Mutating a nanobody against bacterial glutaredoxin

The target was a bacterial glutaredoxin: MAKVRMYCTRFCPYCIMAIRLLTKKGQEIEKIFVDDDPSLRDHMIEESQGRTTVPQIFIDEAHIGGYTDMVQLDHNDALDSLLTAEAAI

The starting nanobody, numbered sequentially rather than by an antibody scheme: EVQLVESGGGLVQAGGSLGLSCSASGLISGIIRMGWYRQAPGKQREFVARILSSGSIRYADTVKGRFTISRDNAKNTVYLQMNSLKPEDTAVYYCSSILRPYGKYWGQGTLVTVSS

Predicted starting complex, target first:
Amino acid sequence: MAKVRMYCTRFCPYCIMAIRLLTKKGQEIEKIFVDDDPSLRDHMIEESQGRTTVPQIFIDEAHIGGYTDMVQLDHNDALDSLLTAEAAI
Amino acid sequence: EVQLVESGGGLVQAGGSLGLSCSASGLISGIIRMGWYRQAPGKQREFVARILSSGSIRYADTVKGRFTISRDNAKNTVYLQMNSLKPEDTAVYYCSSILRPYGKYWGQGTLVTVSS
């Protein structure tokens, strides 16, 4: 399984939904909480190509975007191949 | 829309080497992954190698140590250097990409034949 890292806040609905989707696929998630942490939020923005919102999701350090980006990739059958490179076509 | 064009396929003797390339053109911002799959006659398409936008690389166990994937970001091109080729490497090799958020794209394939 790939390594998933996600910038989030504790009560963000899209963060909760992103965690739920990845957990349903059996994926462990390194969660980075940016609640009231301007330095960590600045780091998120730098890694996320200037995006300022949560969640921001990374798979093997590649930026895949926020919740809606991830849902679209999943709908288009691309997310599983990012999580398990050998198994999905 | 993204177009992927493979080149470099051909006939090579066992133990030889061959380099493949794949150029991406069109709306290419947001590429998360480029990679190679292959399909031998009568078999399912199988993973060979991929490189992520982060630089993270993975290989299928069957090609580790013999194949090297690399990229040239300026040219939006990914390469597959295939060394120590075996007859079981004979296949159509397909370039693939994943574009955020649109999904997967495939090239038309390039045939590699390894004779004994």

All structures and outcomes here were computed rather than measured, with each effect judged by comparing the scores of predicted interfaces.

The first mutant was Pro101Gly in the nanobody's CDR3, where the proline rested against the target's Gln72. The modelled interface improved, making this the best design so far. Glycine only grazed the target's Asp69, Gln72 and Leu73, but the binder's Arg100 no longer sat near the like-charged target Arg51. A more flexible loop probably let that arginine settle better.

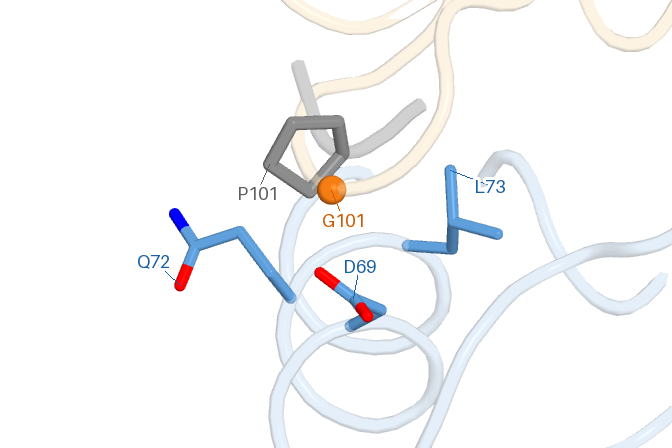
Pro101Gly beside target Asp69, Gln72 and Leu73, with the old side chain gray, the new one orange and target residues blue. Throughout, dashed lines are the polar contacts of just the one model drawn; the text follows the consensus of the predictions, so the two can differ.

Arg100Asn replaced that CDR3 arginine, which hydrogen-bonded to the target's His63 backbone and lay along Ile64, Gly65 and Asp69. Predicted affinity fell sharply. Asparagine bonded to the Ile64 backbone instead and lost the packing, although the binder's Ile32 gained target Leu73. The short side chain probably could not span the same surface.

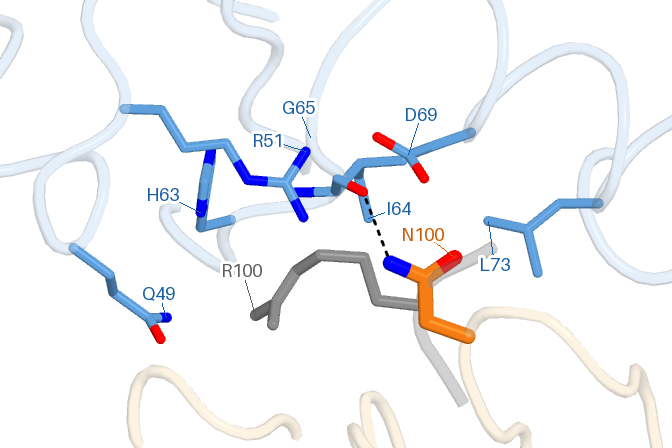
Arg100Asn with target His63, Ile64, Gly65 and Asp69.

Ser53Ala and Tyr59Ser came together in CDR2. The serine had brushed target Ala62 and His63, and the tyrosine Glu86. This mutant was inferior by the score. Ala53 still skimmed Ala62, Ser59 stayed near Glu86, and the binder's Leu52 gained target Asp60, so the contacts offered little explanation.

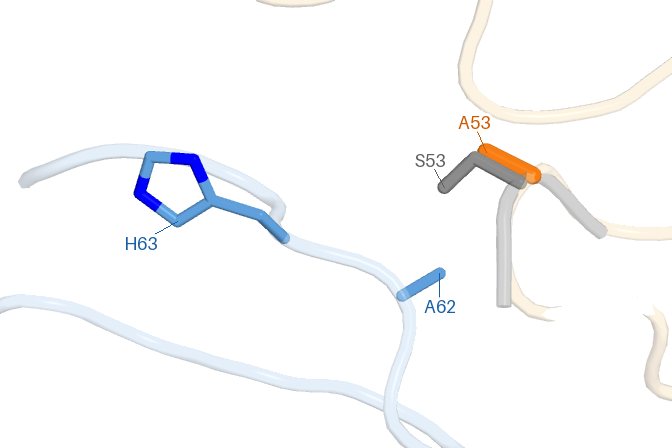
Ser53Ala near target Ala62 and His63.

Leu52Gly removed a CDR2 side chain that packed against target Ala62. It was predicted to be very damaging. Glycine made no lasting contact, and the binder also lost Arg50's salt bridge to Asp60, Ser54's packing on Ala62 and Ile98's on Ala78. The leucine seemed to brace its neighbours as well as cover the target.

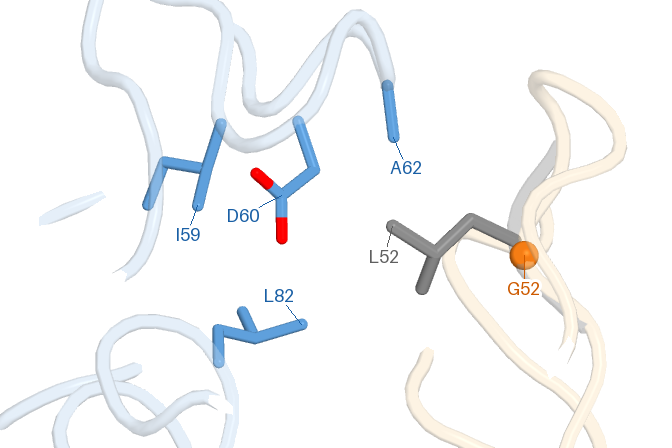
Leu52Gly with target Ile59, Asp60, Ala62 and Leu82.

In CDR1, Ile32Lys changed a residue nestled against the target's Ile64 and Leu82. The modelled interface deteriorated badly, and the nanobody could no longer be placed with confidence. Burying a charge against these hydrophobic side chains would be costly, which may be the reason.

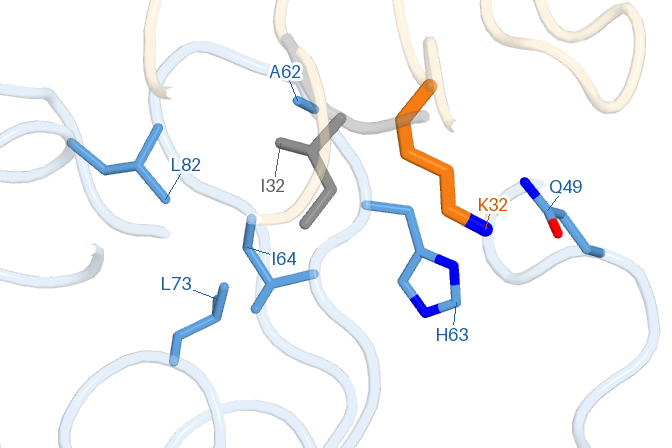
Ile32Lys with target residues including Ile64, Leu73 and Leu82.

The next mutant paired Leu52Ile with Ile98Val. The CDR2 leucine had touched target Ala62, and the CDR3 isoleucine Ala78 and Leu82. Together they were predicted to diminish binding greatly. Ile52 kept Ala62 and added Asp60, but Val98 reached only Ala78, and the binder's Arg100 came off Asp69. Lost hydrophobic cover on Leu82 was a plausible cause, though neither mutation was tested alone.

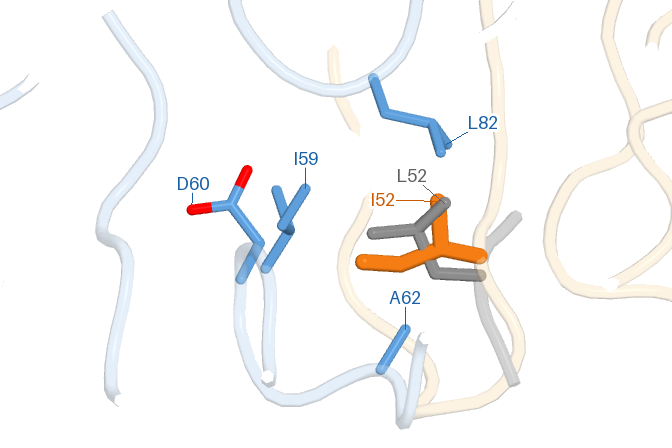
Leu52Ile with target Ile59, Asp60, Ala62 and Leu82.

Arg100Leu put a hydrophobic residue where arginine bonded to the target's His63 backbone and covered Ile64, Gly65 and Asp69. Predicted affinity fell. Leucine leaned on Ile64 and Leu73 but could not form the hydrogen bond, and the binder's Ile32 lost Ile64. Packing alone apparently did not replace a long side chain with a polar tip.

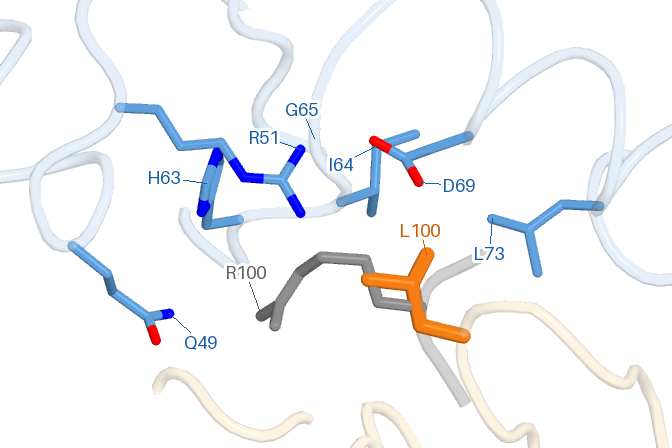
Arg100Leu with target His63, Ile64, Asp69 and Leu73.

Ile32Ala was combined with Ser54Lys. Ile32 had sat against target Ile64 and Leu82, while Ser54 in CDR2 bonded to the Asp60 backbone and touched Glu61 and Ala62. The pair was far inferior by the score, and no reliable binding arrangement emerged. Either shrinking the hydrophobic residue or crowding the serine's place could have been responsible.

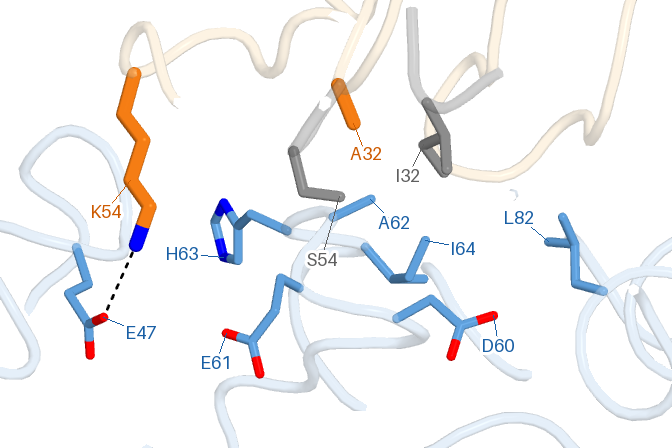
Ile32Ala and Ser54Lys with target Asp60, Glu61, Ala62, Ile64 and Leu82.

Arg33Leu and Ser56Gly altered a CDR1 arginine lying on target Leu82 and a CDR2 serine at the fringe of Asp60. They were predicted to be tolerated, with no real gain, and were not kept. Leu33 only grazed Leu82, Gly56 had no stable contact, and the binder's Lys104 switched its hydrogen bond from Ile89 to Ser81. Neither original side chain looked essential.

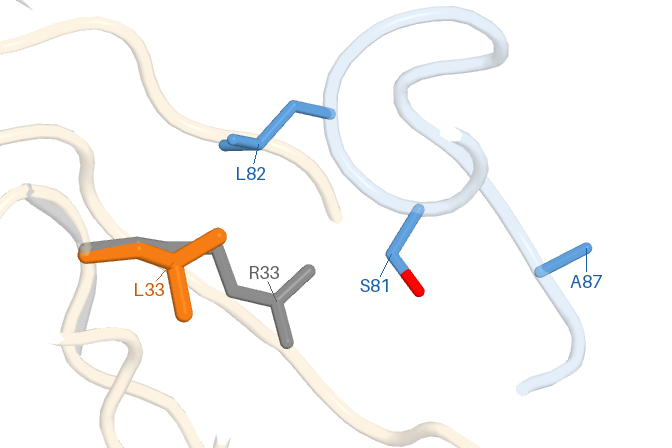
Arg33Leu near target Ser81, Leu82 and Ala87.

Arg33Met came with Tyr102Pro in CDR3. Arg33 had packed against target Leu82, and Tyr102 bonded through its backbone to Asn76. Predicted affinity hardly moved, so the best design so far stood. Both contacts survived, and the binder's Arg50 gained hydrogen bonds to the Ser81 and Leu82 backbones, while Lys104 lost its bond to Ile89. A contact made through the backbone could explain why position 102 accepted such a different residue.

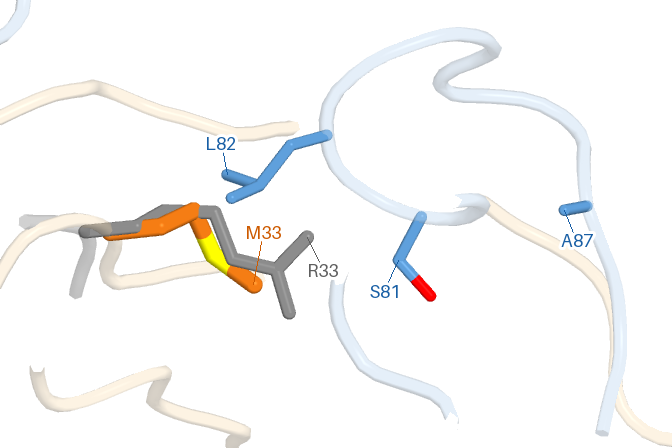
Arg33Met near target Ser81, Leu82 and Ala87.

Leu99Lys and Gly103Lys added positive charge to CDR3, where Leu99 had skimmed target Leu73, and Gly103 lay loosely by Leu73, Asn76 and Ala78. The modelled interface deteriorated severely. Lys99 remained marginal and Lys103 pressed on Asn76, while the binder's Ile32 lost Ile64 and Arg100 again approached target Arg51. The loop had probably been pushed out of its preferred position.

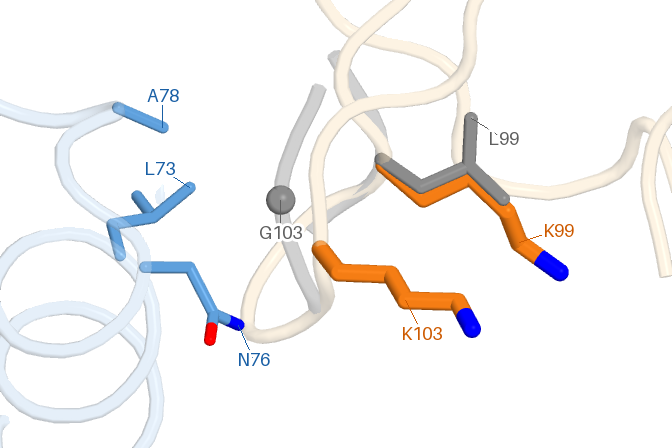
Leu99Lys and Gly103Lys with target Leu73, Asn76 and Ala78.

Leu52Ala was tried with Lys104Tyr. Leu52 had covered target Ala62, and Lys104 in CDR3 bonded to the Ile89 backbone. This combination was predicted to be damaging. Tyrosine packed against Ala78 and Ile89 and bonded to Ser81, but alanine scarcely reached Ala62, and the binder's Ile98 lost Ala78. That echoed Leu52Gly and suggested, without proof, that the small residue at 52 was at fault.

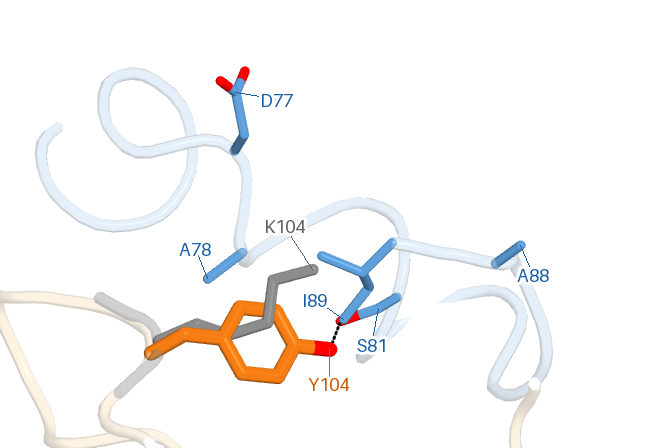
Lys104Tyr with target Ala78, Ser81 and Ile89.

Gly30Leu and Tyr102Arg changed a CDR1 glycine with no consistent target contact and the tyrosine whose backbone bonded to target Asn76. The mutant was superior by the score, and both mutations entered the best design so far. Leu30 also stayed clear of the target and Arg102 kept the same backbone bond, so the contacts did not explain the gain or show which mutation supplied it.

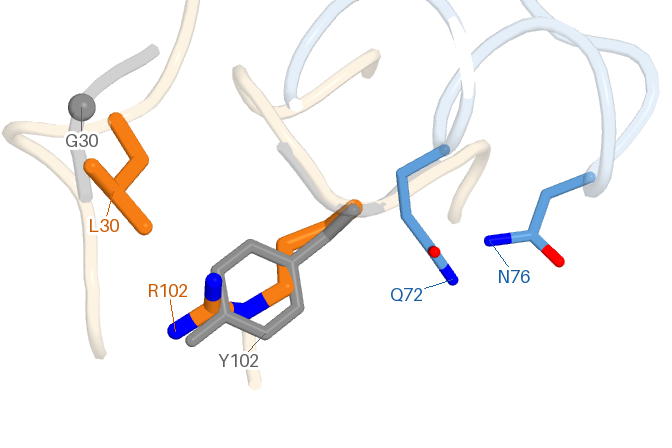
Gly30Leu and Tyr102Arg, shown with target Gln72 and Asn76.

Gly101Leu placed a large side chain where glycine lightly touched target Asp69, Gln72 and Leu73. Predicted affinity dropped steeply. Leucine packed against Asp69, while the binder's Arg100 lost both Ile64 and Asp69 and came close to target Arg51. The added bulk appeared to displace a more valuable neighbour.

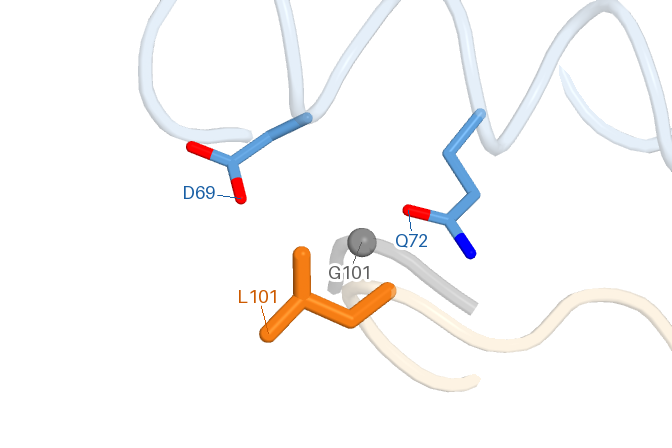
Gly101Leu beside target Asp69 and Gln72.

Ser53Phe and Leu99Ile affected peripheral residues, the serine near target Ala62 and His63 and the leucine near Leu73. The modelled interface deteriorated. Phenylalanine found no firm contact and isoleucine stayed marginal, while the binder's Arg100 gained packing on His63 and Lys104 lost Ala78. These small shifts left the cause unclear.

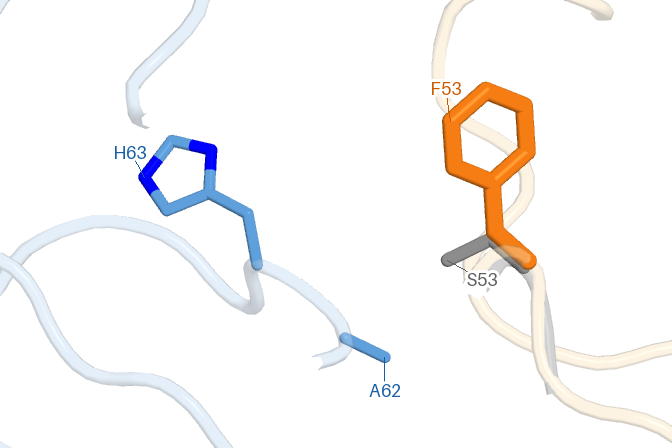
Ser53Phe near target Ala62 and His63.

Arg100Asn was then tested with Leu30 and Arg102 in place, the arginine still engaging target His63, Ile64, Gly65 and Asp69. It was predicted to diminish binding strongly. Asparagine both bonded to and packed against Ile64, but reached none of the others. Seeing this in both backgrounds supported the idea that the position needed arginine's reach.

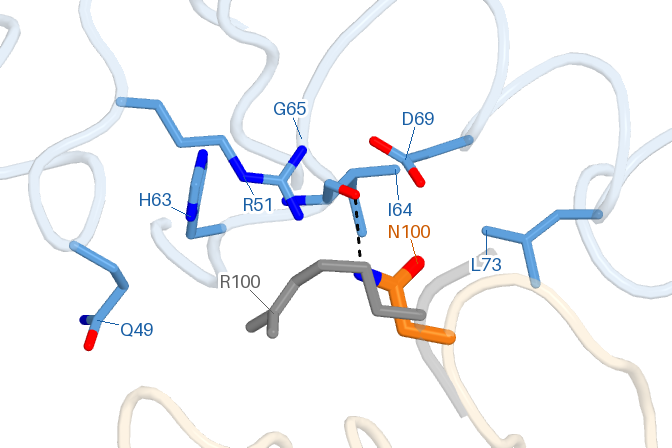
Arg100Asn with target His63, Ile64, Gly65 and Asp69.

Arg33Met was next paired with Lys104Val. Arg33 lay on target Leu82, while Lys104 by now bonded to the Asp77 and Ala88 backbones and touched Ala78. The pair was predicted to boost binding and was carried into the best design so far. Methionine kept Leu82, and valine packed against Ala78 and Ile89. The binder's Arg50 again bonded to the Ser81 and Leu82 backbones, and Arg45 traded packing on Ile89 for a bond to its backbone. Uncharged side chains plausibly suited this hydrophobic surface, though the credit could not be divided.

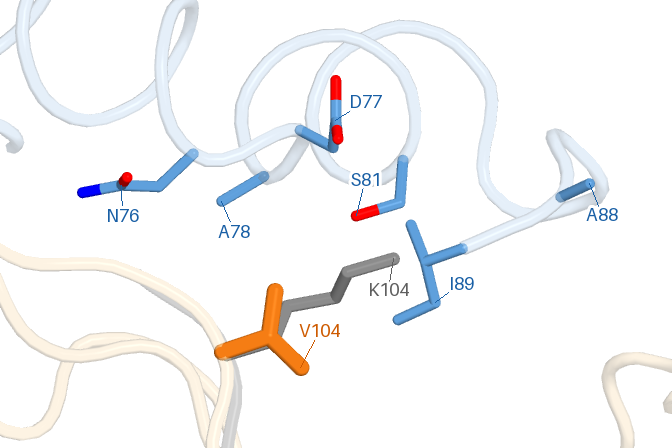
Lys104Val with target Asp77, Ala78, Ala88 and Ile89.

Leu52Val shortened the CDR2 residue on target Ala62. It was predicted to be tolerated, scoring about the same, and leucine was retained. Valine still reached Ala62, and the binder's Arg58 gained target Ala2, while Arg50 lost Ala85 and Ser54 its packing on Ala62. Valine apparently provided enough bulk where glycine had not.

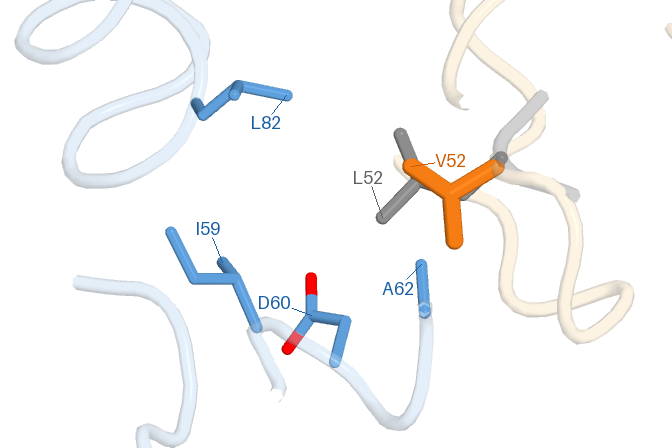
Leu52Val with target Ile59, Asp60, Ala62 and Leu82.

Leu30Arg and Gly101Pro changed the CDR1 leucine, which had no lasting target contact, and the glycine skirting target Asp69, Gln72 and Leu73. The result was inferior by the score. Arg30 found no partner, and proline packed against Asp69 and Gln72. The binder's Ile32 gained Leu82 and Arg58 bonded to the Met1 backbone, but Arg100 was again near target Arg51. This fitted the earlier preference for glycine at 101, although Arg30 may have contributed.

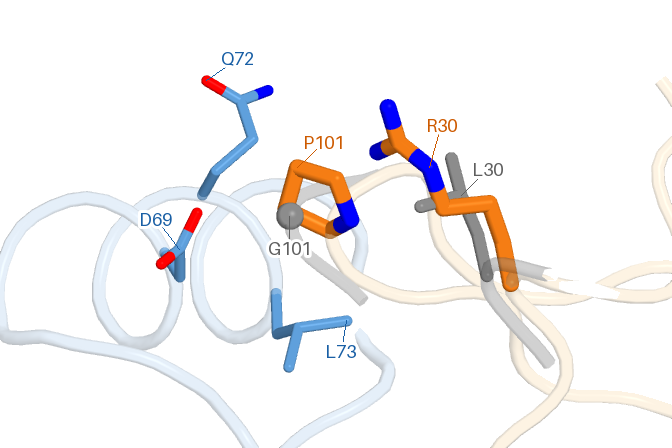
Leu30Arg and Gly101Pro, shown with target Asp69, Gln72 and Leu73.

The best design overall carried Gly30Leu, Arg33Met, Pro101Gly, Tyr102Arg and Lys104Val. It was far superior to the start by the score, and its interface was predicted with confidence.

Its sequence was: EVQLVESGGGLVQAGGSLGLSCSASGLISLIIMMGWYRQAPGKQREFVARILSSGSIRYADTVKGRFTISRDNAKNTVYLQMNSLKPEDTAVYYCSSILRGRGVYWGQGTLVTVSS

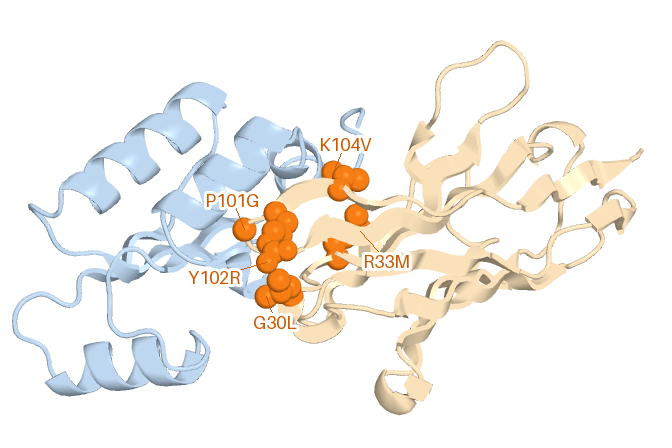
The final complex, with the target pale blue, the nanobody pale orange and the side chains that differ from the start as orange spheres.

For this target, the predictions favored hydrophobic cover over Ala78, Leu82 and Ile89, supplied by the binder's Met33, Ile98 and Val104, with framework Tyr37 and Trp106 also on Ile89. Binder position 52 did best with leucine or valine against target Ala62. Around target Asp60 the preferred design was polar, with salt bridges from the binder's Arg50 and Arg58 and a hydrogen bond from Ser54, although none of these was mutated alone.

In CDR3, the predictions favored the long arginine at 100, reaching target His63, Ile64 and Asp69, with glycine beside it at 101. Position 102 held target Asn76 through its backbone and accepted varied side chains. Ile32 was worth keeping even though it had no firm contact in the final model, since both mutants that replaced it lost a confident placement.

The predictions argued against lysine at binder position 32, very small residues at 52, shorter ones at 100, and leucine or proline at 101. They also disfavored lysines at 99 and 103 together, and the Leu52Ile and Ile98Val pair. A recurring warning sign was a CDR3 shift that brought the binder's Arg100 close to the target's Arg51.